# Antibody variants against a DUF4440 protein

The target is a DUF4440 domain-containing protein from Alphaproteobacteria. The site spans a strand, a helix and neighbouring loops, and the binder is an antibody Fv.

Target sequence: MDLIERAQAEVINRHDFFVEWFTGRAGEKDMEVSARAFAPDMLMIEPDGKMIRAGEIVGMITAARGKRPADFEIRVELVAARQIGNDIALVTYDEHQVIDGQKTARRSSAVFSADPEAPEGVVWRQLQETWITT

Starting Fv: VH: QVQLQQWGAGLLKPSETLSLTCAVYGGSSSFKVISWIRQPPGKGLEWIGEINTAGGTEYNPSLKSRVTMSVDTSKNQFSLKVSSVTAADTAVYFCARLNLDMIAFAVWGKGTTVTVSS VL: QSVLTQPPSASGTPGQRVSISCSGSSSNIEEVYVWWYQQLPGTAPKLLIFSNDERPSGVPDRFSGSKSGTSASLAISGLRSEDEADYYCAAYDFSLKALVFGTGTKVTVL

Predicted structure:
Amino acid sequence: MDLIERAQAEVINRHDFFVEWFTGRAGEKDMEVSARAFAPDMLMIEPDGKMIRAGEIVGMITAARGKRPADFEIRVELVAARQIGNDIALVTYDEHQVIDGQKTARRSSAVFSADPEAPEGVVWRQLQETWITT
Amino acid sequence: QVQLQQWGAGLLKPSETLSLTCAVYGGSSSFKVISWIRQPPGKGLEWIGEINTAGGTEYNPSLKSRVTMSVDTSKNQFSLKVSSVTAADTAVYFCARLNLDMIAFAVWGKGTTVTVSS
Amino acid sequence: QSVLTQPPSASGTPGQRVSISCSGSSSNIEEVYVWWYQQLPGTAPKLLIFSNDERPSGVPDRFSGSKSGTSASLAISGLRSEDEADYYCAAYDFSLKALVFGTGTKVTVL
């Protein structure tokens, strides 16, 4: 399986896990597996420009278990993907959320590198999100 | 605007079960996460646990064996029970509603004083 | 005792700046956001700072938060008599699998 295919699978599978975790349907062992998907130096930039540093990402996800209502949904639409050199995949995707009946959408650009110890064989290195306004 | 009202028995004997209720009024969301936090006299705050509208719970592992939380969604009432109380359970008990965007206790009840006799 | 350690007291005169530390570890503050709560005598706690350094609506900008490594800090600039209260940091701890409040700091305005 090539690097781009692993990165695309990671995007889809990780967001499926977020739905199960934030609604309280996933267990702690599933979180331990999911935590290995994130590089220790990962940087996330939220749509409003707030930066979440590597030391905060797993902790924030862990602490948010059960903090979304049962109708919480994430739908991922893959937009583009390319490999940069031998080791880096760049994936662009749209993320549609429903939270308590309210809909949002964001376009995300994410950087991955290969890691055979990660759940899908890749780790998130960086994520930047931008609101899609309609 | 969100408001919390709390009530329950304030004076207990050792080995009894503490039972408190928190009613939630207002707010735009039907989904709620309510935490219970206690404060012994002259001491700091201790998180007991939380419950959401779907009945999902997370308990402080130090208290988990004695704590039960429940929700009556038709009344927006969230209950705390602590079994087998001792003098160490004497405290002011607060309920607090989590603001889902801040992931923080933005609204607190006024507190219920519980005294366990020696 | 709590894994989040604060000095038991701090004091200042009106107009001074007071800082309160919150010392944690790699199992909490280093990996998560830090919150700060103010508790006036005889009242419930009030959210003062969320997400390390953000203020909810209605909290004056003389309150500020910061985080570095395993420690967080709350600063009160332009100290006023109404700031006399107990202050608590809070963070999730992975080892305890619980939300933890700091040991608390009583601020006295002289």

The structures and every change in binding are computed predictions, unconfirmed by measurement. Numbering runs sequentially along each chain and follows no antibody scheme. Each step edits the parent sequence, meaning the best design so far.

## The basic loop and the adjoining helix

In step 1, predicted binding with heavy-chain F31Y worsens. The parent's Phe31 lies against target Lys67, Arg68 and Pro69, whereas the variant cannot be placed reliably. Tyrosine adds only a hydroxyl, so this spot may prefer a wholly nonpolar ring.

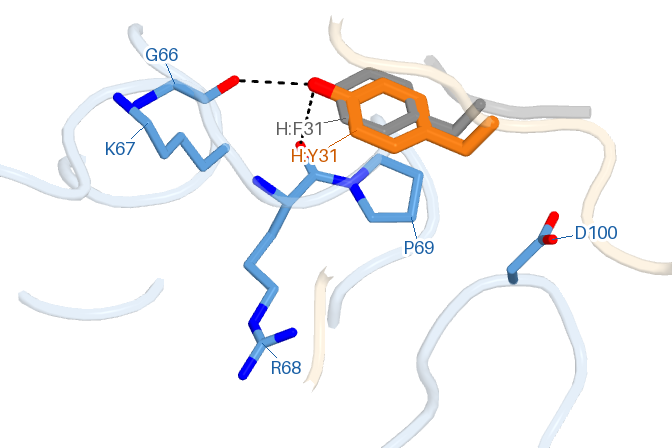
Heavy-chain F31Y, with the old side chain gray, the new one orange, and target Gly66 to Pro69 and Asp100 blue. In every panel, a dashed line is a polar contact in that particular model; the text counts only contacts that most of the models share.

When it comes to heavy-chain E58L in step 2, modelled binding gets worse. Glu58 forms a salt bridge with target Arg65, which leucine cannot do. That is the likely cost, although the variant's own contacts are uncertain.

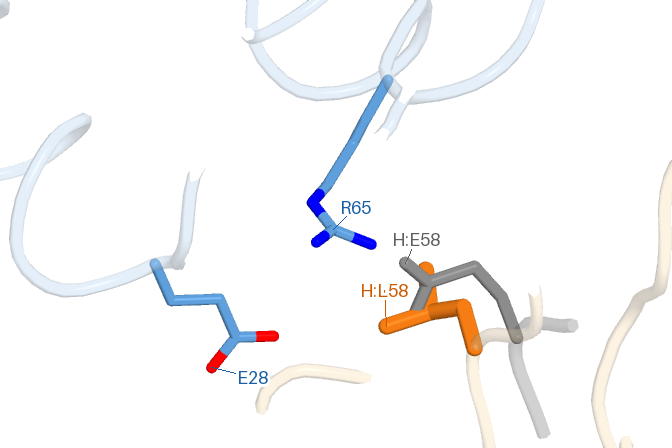
Heavy-chain E58L with target Glu28 and Arg65.

In step 3, heavy-chain N52S + light-chain Y92S lowers predicted binding. In the parent, Asn52 hydrogen-bonds to the backbone of target Gly66, and Tyr92 rests on target Ala63. The serines may be too short to reach, but their placement is unsure and neither edit can be blamed individually.

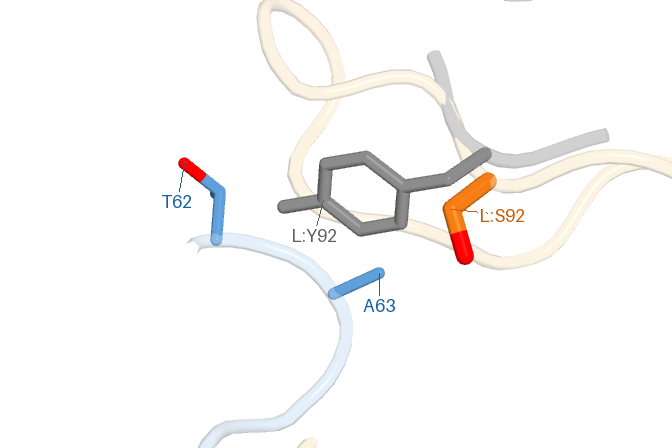
Light-chain Y92S, overlaid on the parent's pose, with target Thr62 and Ala63.

Against the parent sequence, the light-chain Y33N variant of step 4 loses on predicted affinity. Tyr33 covers target Lys50, Ile52 and Met60, a largely aliphatic patch between strand and helix. No dependable structure emerges for the variant, but a small polar amide is presumably a poor substitute for the ring.

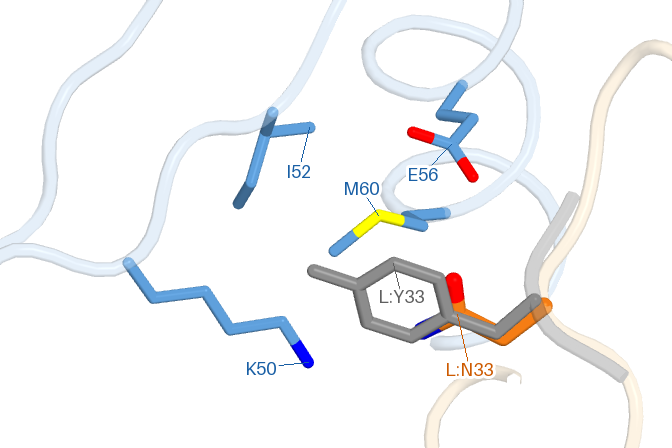
Light-chain Y33N with target Lys50, Ile52, Glu56 and Met60.

Carrying heavy-chain F31I in step 5, the Fv is expected to bind more weakly than the parent, and its docking is unresolved. Isoleucine is still hydrophobic, so alongside the tyrosine result this suggests that target Lys67 to Pro69 favors a face both flat and nonpolar.

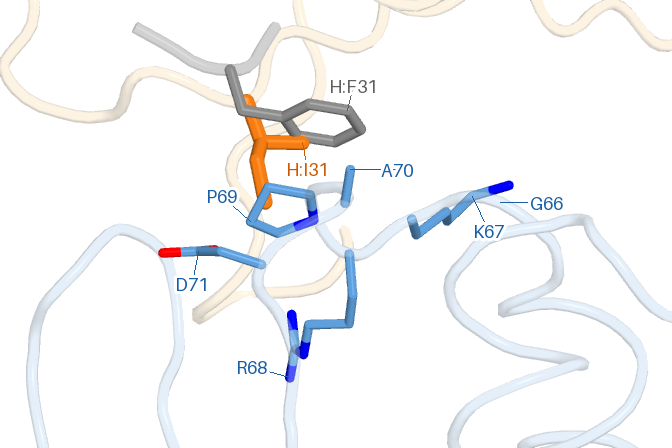
Heavy-chain F31I, overlaid on the parent's pose, with target Gly66 to Asp71.

## The light chain along the helix and strand

For step 6, our model estimates that light-chain E31L+V32L diminishes binding. The parent's Glu31 sits against target Gly55, and Val32 against target Gly59. Glycines allow a close approach to the helix, which leucines might disturb, but the variant has no trustworthy placement and the two effects cannot be separated.

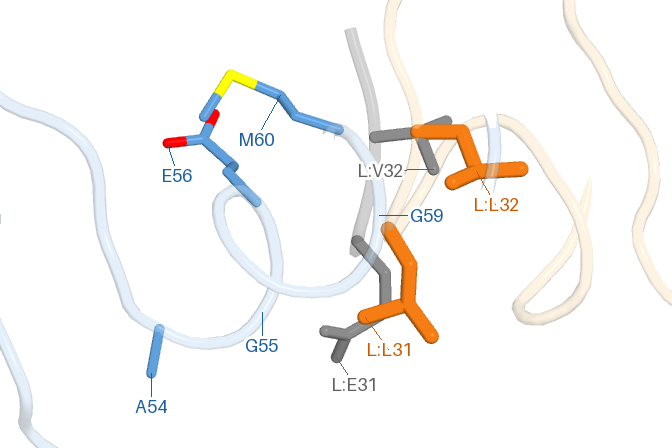
Light-chain E31L+V32L with target Gly55, Glu56, Gly59 and Met60.

In step 7, computed binding with light-chain Y33R+N52H worsens. The edits remove the Tyr33 ring and the Asn52 amide that hydrogen-bonds to target Glu56, and any replacement contacts are unknown. A need for the ring would fit step 4, though the histidine may also contribute.

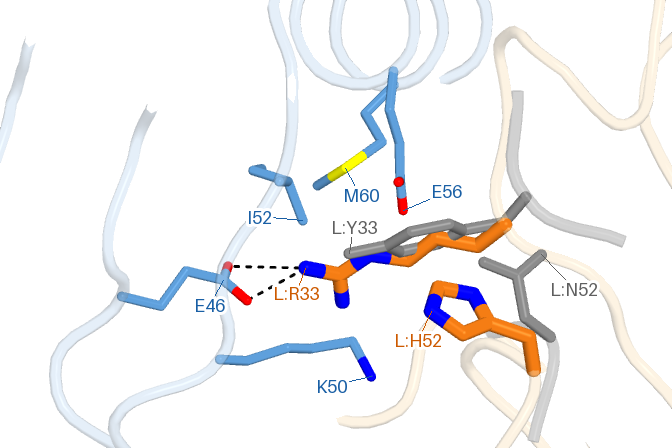
Light-chain Y33R+N52H with target Lys50, Ile52, Glu56 and Met60.

As for light-chain S51Q in step 8, predicted binding stays about where it was. Serine and glutamine both merely graze target Lys50, so little seems to depend on this side chain. Light-chain Lys67 also stops packing against target Glu56, at no evident cost. The edit is not kept.

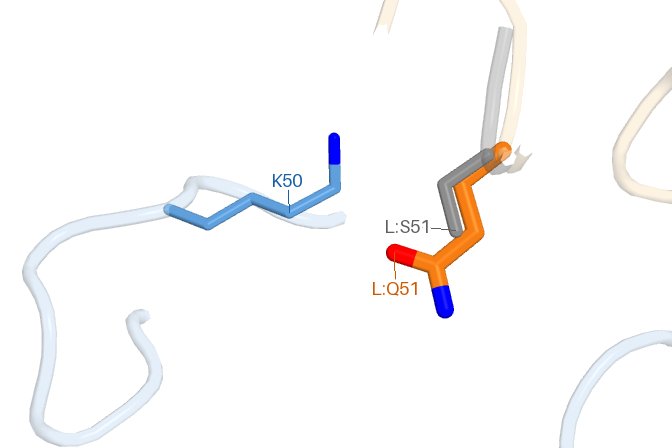
Light-chain S51Q with target Lys50.

In step 9, light-chain F94E lowers modelled binding. Phe94 lies on target Gly59 and Thr62, while the glutamate's position is uncertain. Burying a carboxylate there would probably cost hydration with no countercharge in return. The parent sequence is still the starting design.

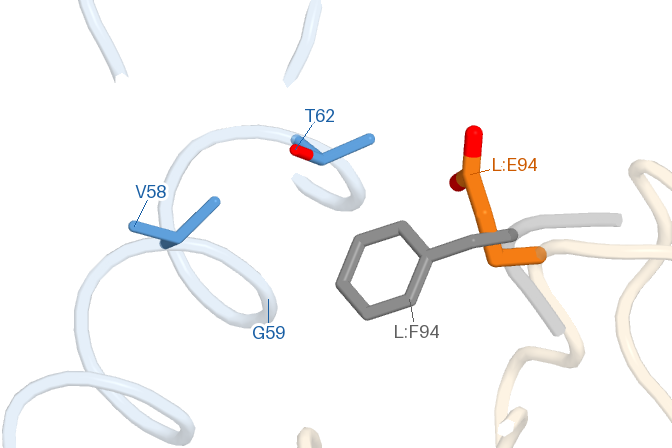
Light-chain F94E with target Val58, Gly59 and Thr62.

## Around target Arg65, Lys67 and Glu28

Against the parent sequence, the heavy-chain G56L variant of step 10 wins on predicted affinity by a wide margin. Glycine makes no consistent contact, whereas leucine brushes target Thr23, Gly24, Arg65 and Gly66. It may shield the edge of the site or stiffen CDR-H2, but such light contacts do not explain the size of the gain. The edit is carried forward.

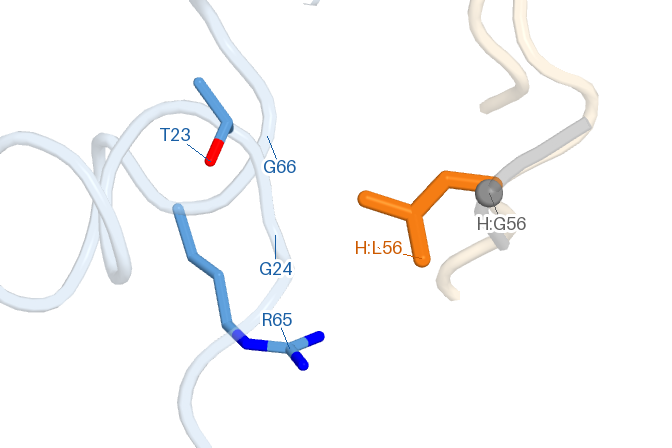
Heavy-chain G56L with target Thr23, Gly24, Arg65 and Gly66.

Carrying heavy-chain L98Y in step 11, the Fv is predicted to bind more strongly than its parent. Both side chains press against target Lys67, but a ring may support the lysine's methylenes better. New packing also appears elsewhere: heavy-chain Val33 meets target Lys67, heavy-chain Leu100 meets target Arg68, and light-chain Val32 meets target Met60. This suggests closer seating overall, and L98Y joins the parent sequence.

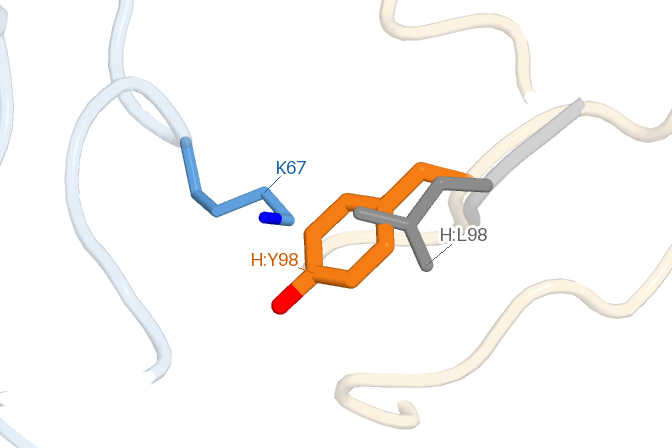
Heavy-chain L98Y with target Lys67.

For step 12, our model estimates that light-chain K97Q leaves binding essentially unchanged. Lysine's salt bridge with target Glu28 gives way to a glancing contact. Heavy-chain Glu58 now lies close to that like-charged residue, and heavy-chain Leu100 loses its packing on target Arg68. These changes look unfavorable and do not explain the tie, though water may compensate for the lost ion pair. The parent keeps Lys97.

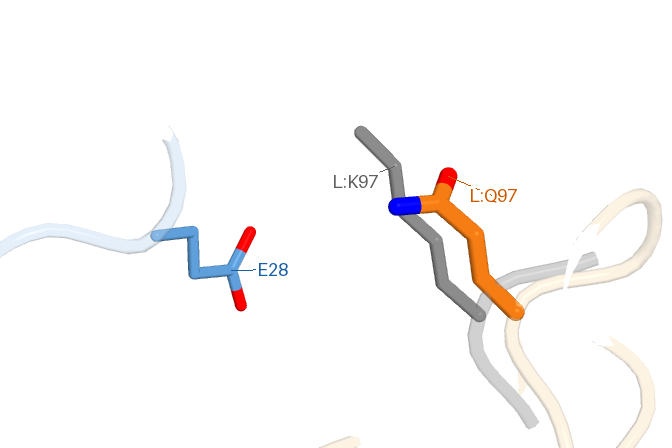
Light-chain K97Q with target Glu28.

## CDR-H1 and the CDR3 loops

In step 13, predicted binding with heavy-chain S29G + light-chain F94L improves greatly. Gly29 gives up serine's hydrogen bond to target Asp100, but the backbone of heavy-chain Phe31 gains one, perhaps because glycine lets the loop adjust. Leu94 keeps phenylalanine's contacts with target Gly59 and Thr62, which together with step 9 suggests that this position needs a nonpolar side chain but no ring. Light-chain Ser51 loses a backbone hydrogen bond to target Lys50. Neither edit can take the credit alone, and both are carried forward.

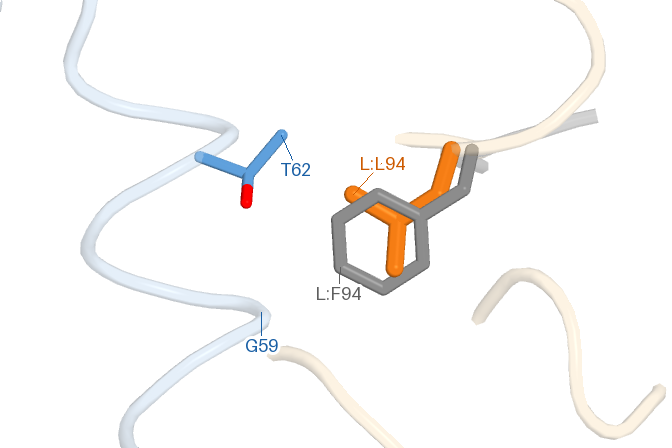
Light-chain F94L with target Gly59 and Thr62.

When it comes to heavy-chain F31Y+L100I in step 14, computed binding gets worse. Tyr31 still lies along target Lys67 to Pro69 and adds a hydrogen bond to the Gly66 backbone, but both it and heavy-chain Ser30 lose hydrogen bonds to target Asp100. Ile100 only skims target Lys67, Arg68 and Ile99, where leucine packs against the latter two. The light chain gains contacts with target Gly55 and Lys50, including a salt bridge, and loses packing on Glu28. The result agrees with step 1, though either edit could contribute here, and neither is kept.

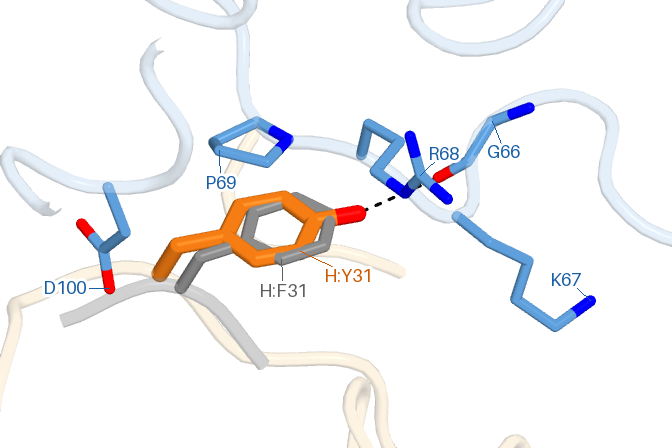
Heavy-chain F31Y with target Gly66 to Pro69 and Asp100.

In step 15, heavy-chain F31V + light-chain Y92N lowers predicted binding sharply. Val31 still meets target Arg68 and Pro69 but loses Lys67 and Asp100. Asn92 hardly reaches target Ala63, and the Fv shifts on the target. The two rings may together hold its orientation, but their shares cannot be separated. The parent sequence stands.

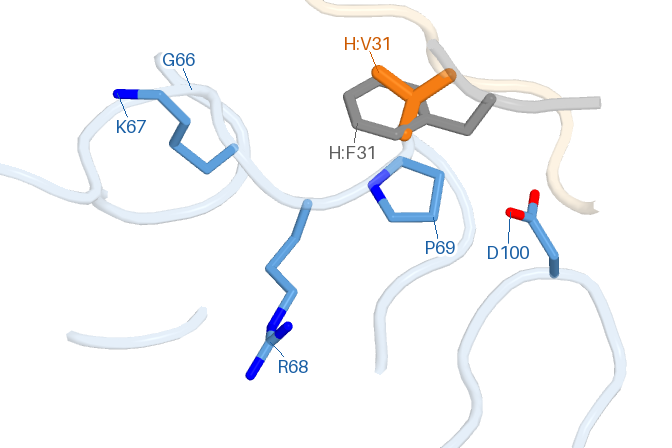
Heavy-chain F31V with target Gly66 to Pro69 and Asp100.

## The whole interface

The best design is that of step 13, carrying heavy-chain S29G+G56L+L98Y and light-chain F94L. It is predicted to bind far better than the start, and its interface is modelled with confidence.

Final Fv: VH: QVQLQQWGAGLLKPSETLSLTCAVYGGSGSFKVISWIRQPPGKGLEWIGEINTAGLTEYNPSLKSRVTMSVDTSKNQFSLKVSSVTAADTAVYFCARYNLDMIAFAVWGKGTTVTVSS VL: QSVLTQPPSASGTPGQRVSISCSGSSSNIEEVYVWWYQQLPGTAPKLLIFSNDERPSGVPDRFSGSKSGTSASLAISGLRSEDEADYYCAAYDLSLKALVFGTGTKVTVL

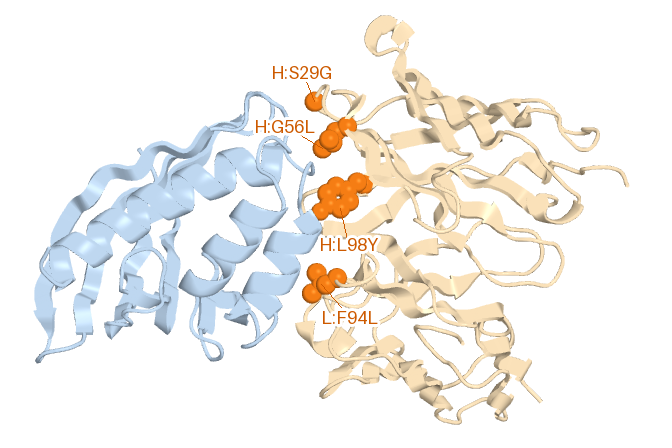
The final complex, with the target pale blue, the binder pale orange, and side chains that differ from the start as orange spheres.

At the target's basic loop, the predictions favor packing along the long side chains while pairing their charges. Heavy-chain Phe31, Tyr98 and Leu100 supply aromatic and aliphatic surface, and heavy-chain Glu50 pairs with target Lys67. Heavy-chain position 58 prefers glutamate to leucine, although its starting salt bridge is not among the final contacts, and position 56 prefers leucine to glycine. Heavy-chain Asn52 bonds to the backbone of target Gly66, and heavy-chain Ser30 and the Phe31 backbone bond to target Asp100.

Along the helix, the predictions favor light-chain tyrosines at 33 and 92, a compact Val32 and a nonpolar residue at 94, with leucine there favored in combination with heavy-chain Gly29. Light-chain Asn52, Glu54 and Lys67 provide polar partners for target Glu56 and Lys50. The preferences at heavy-chain 52 and 100 and light-chain 32, 52 and 92 rest only on paired edits, while light-chain 51 and 97 tolerate glutamine. The predictions argue against tyrosine or branched aliphatics at heavy-chain 31, against trading the light-chain rings for small polar residues, and against an acid at light-chain 94.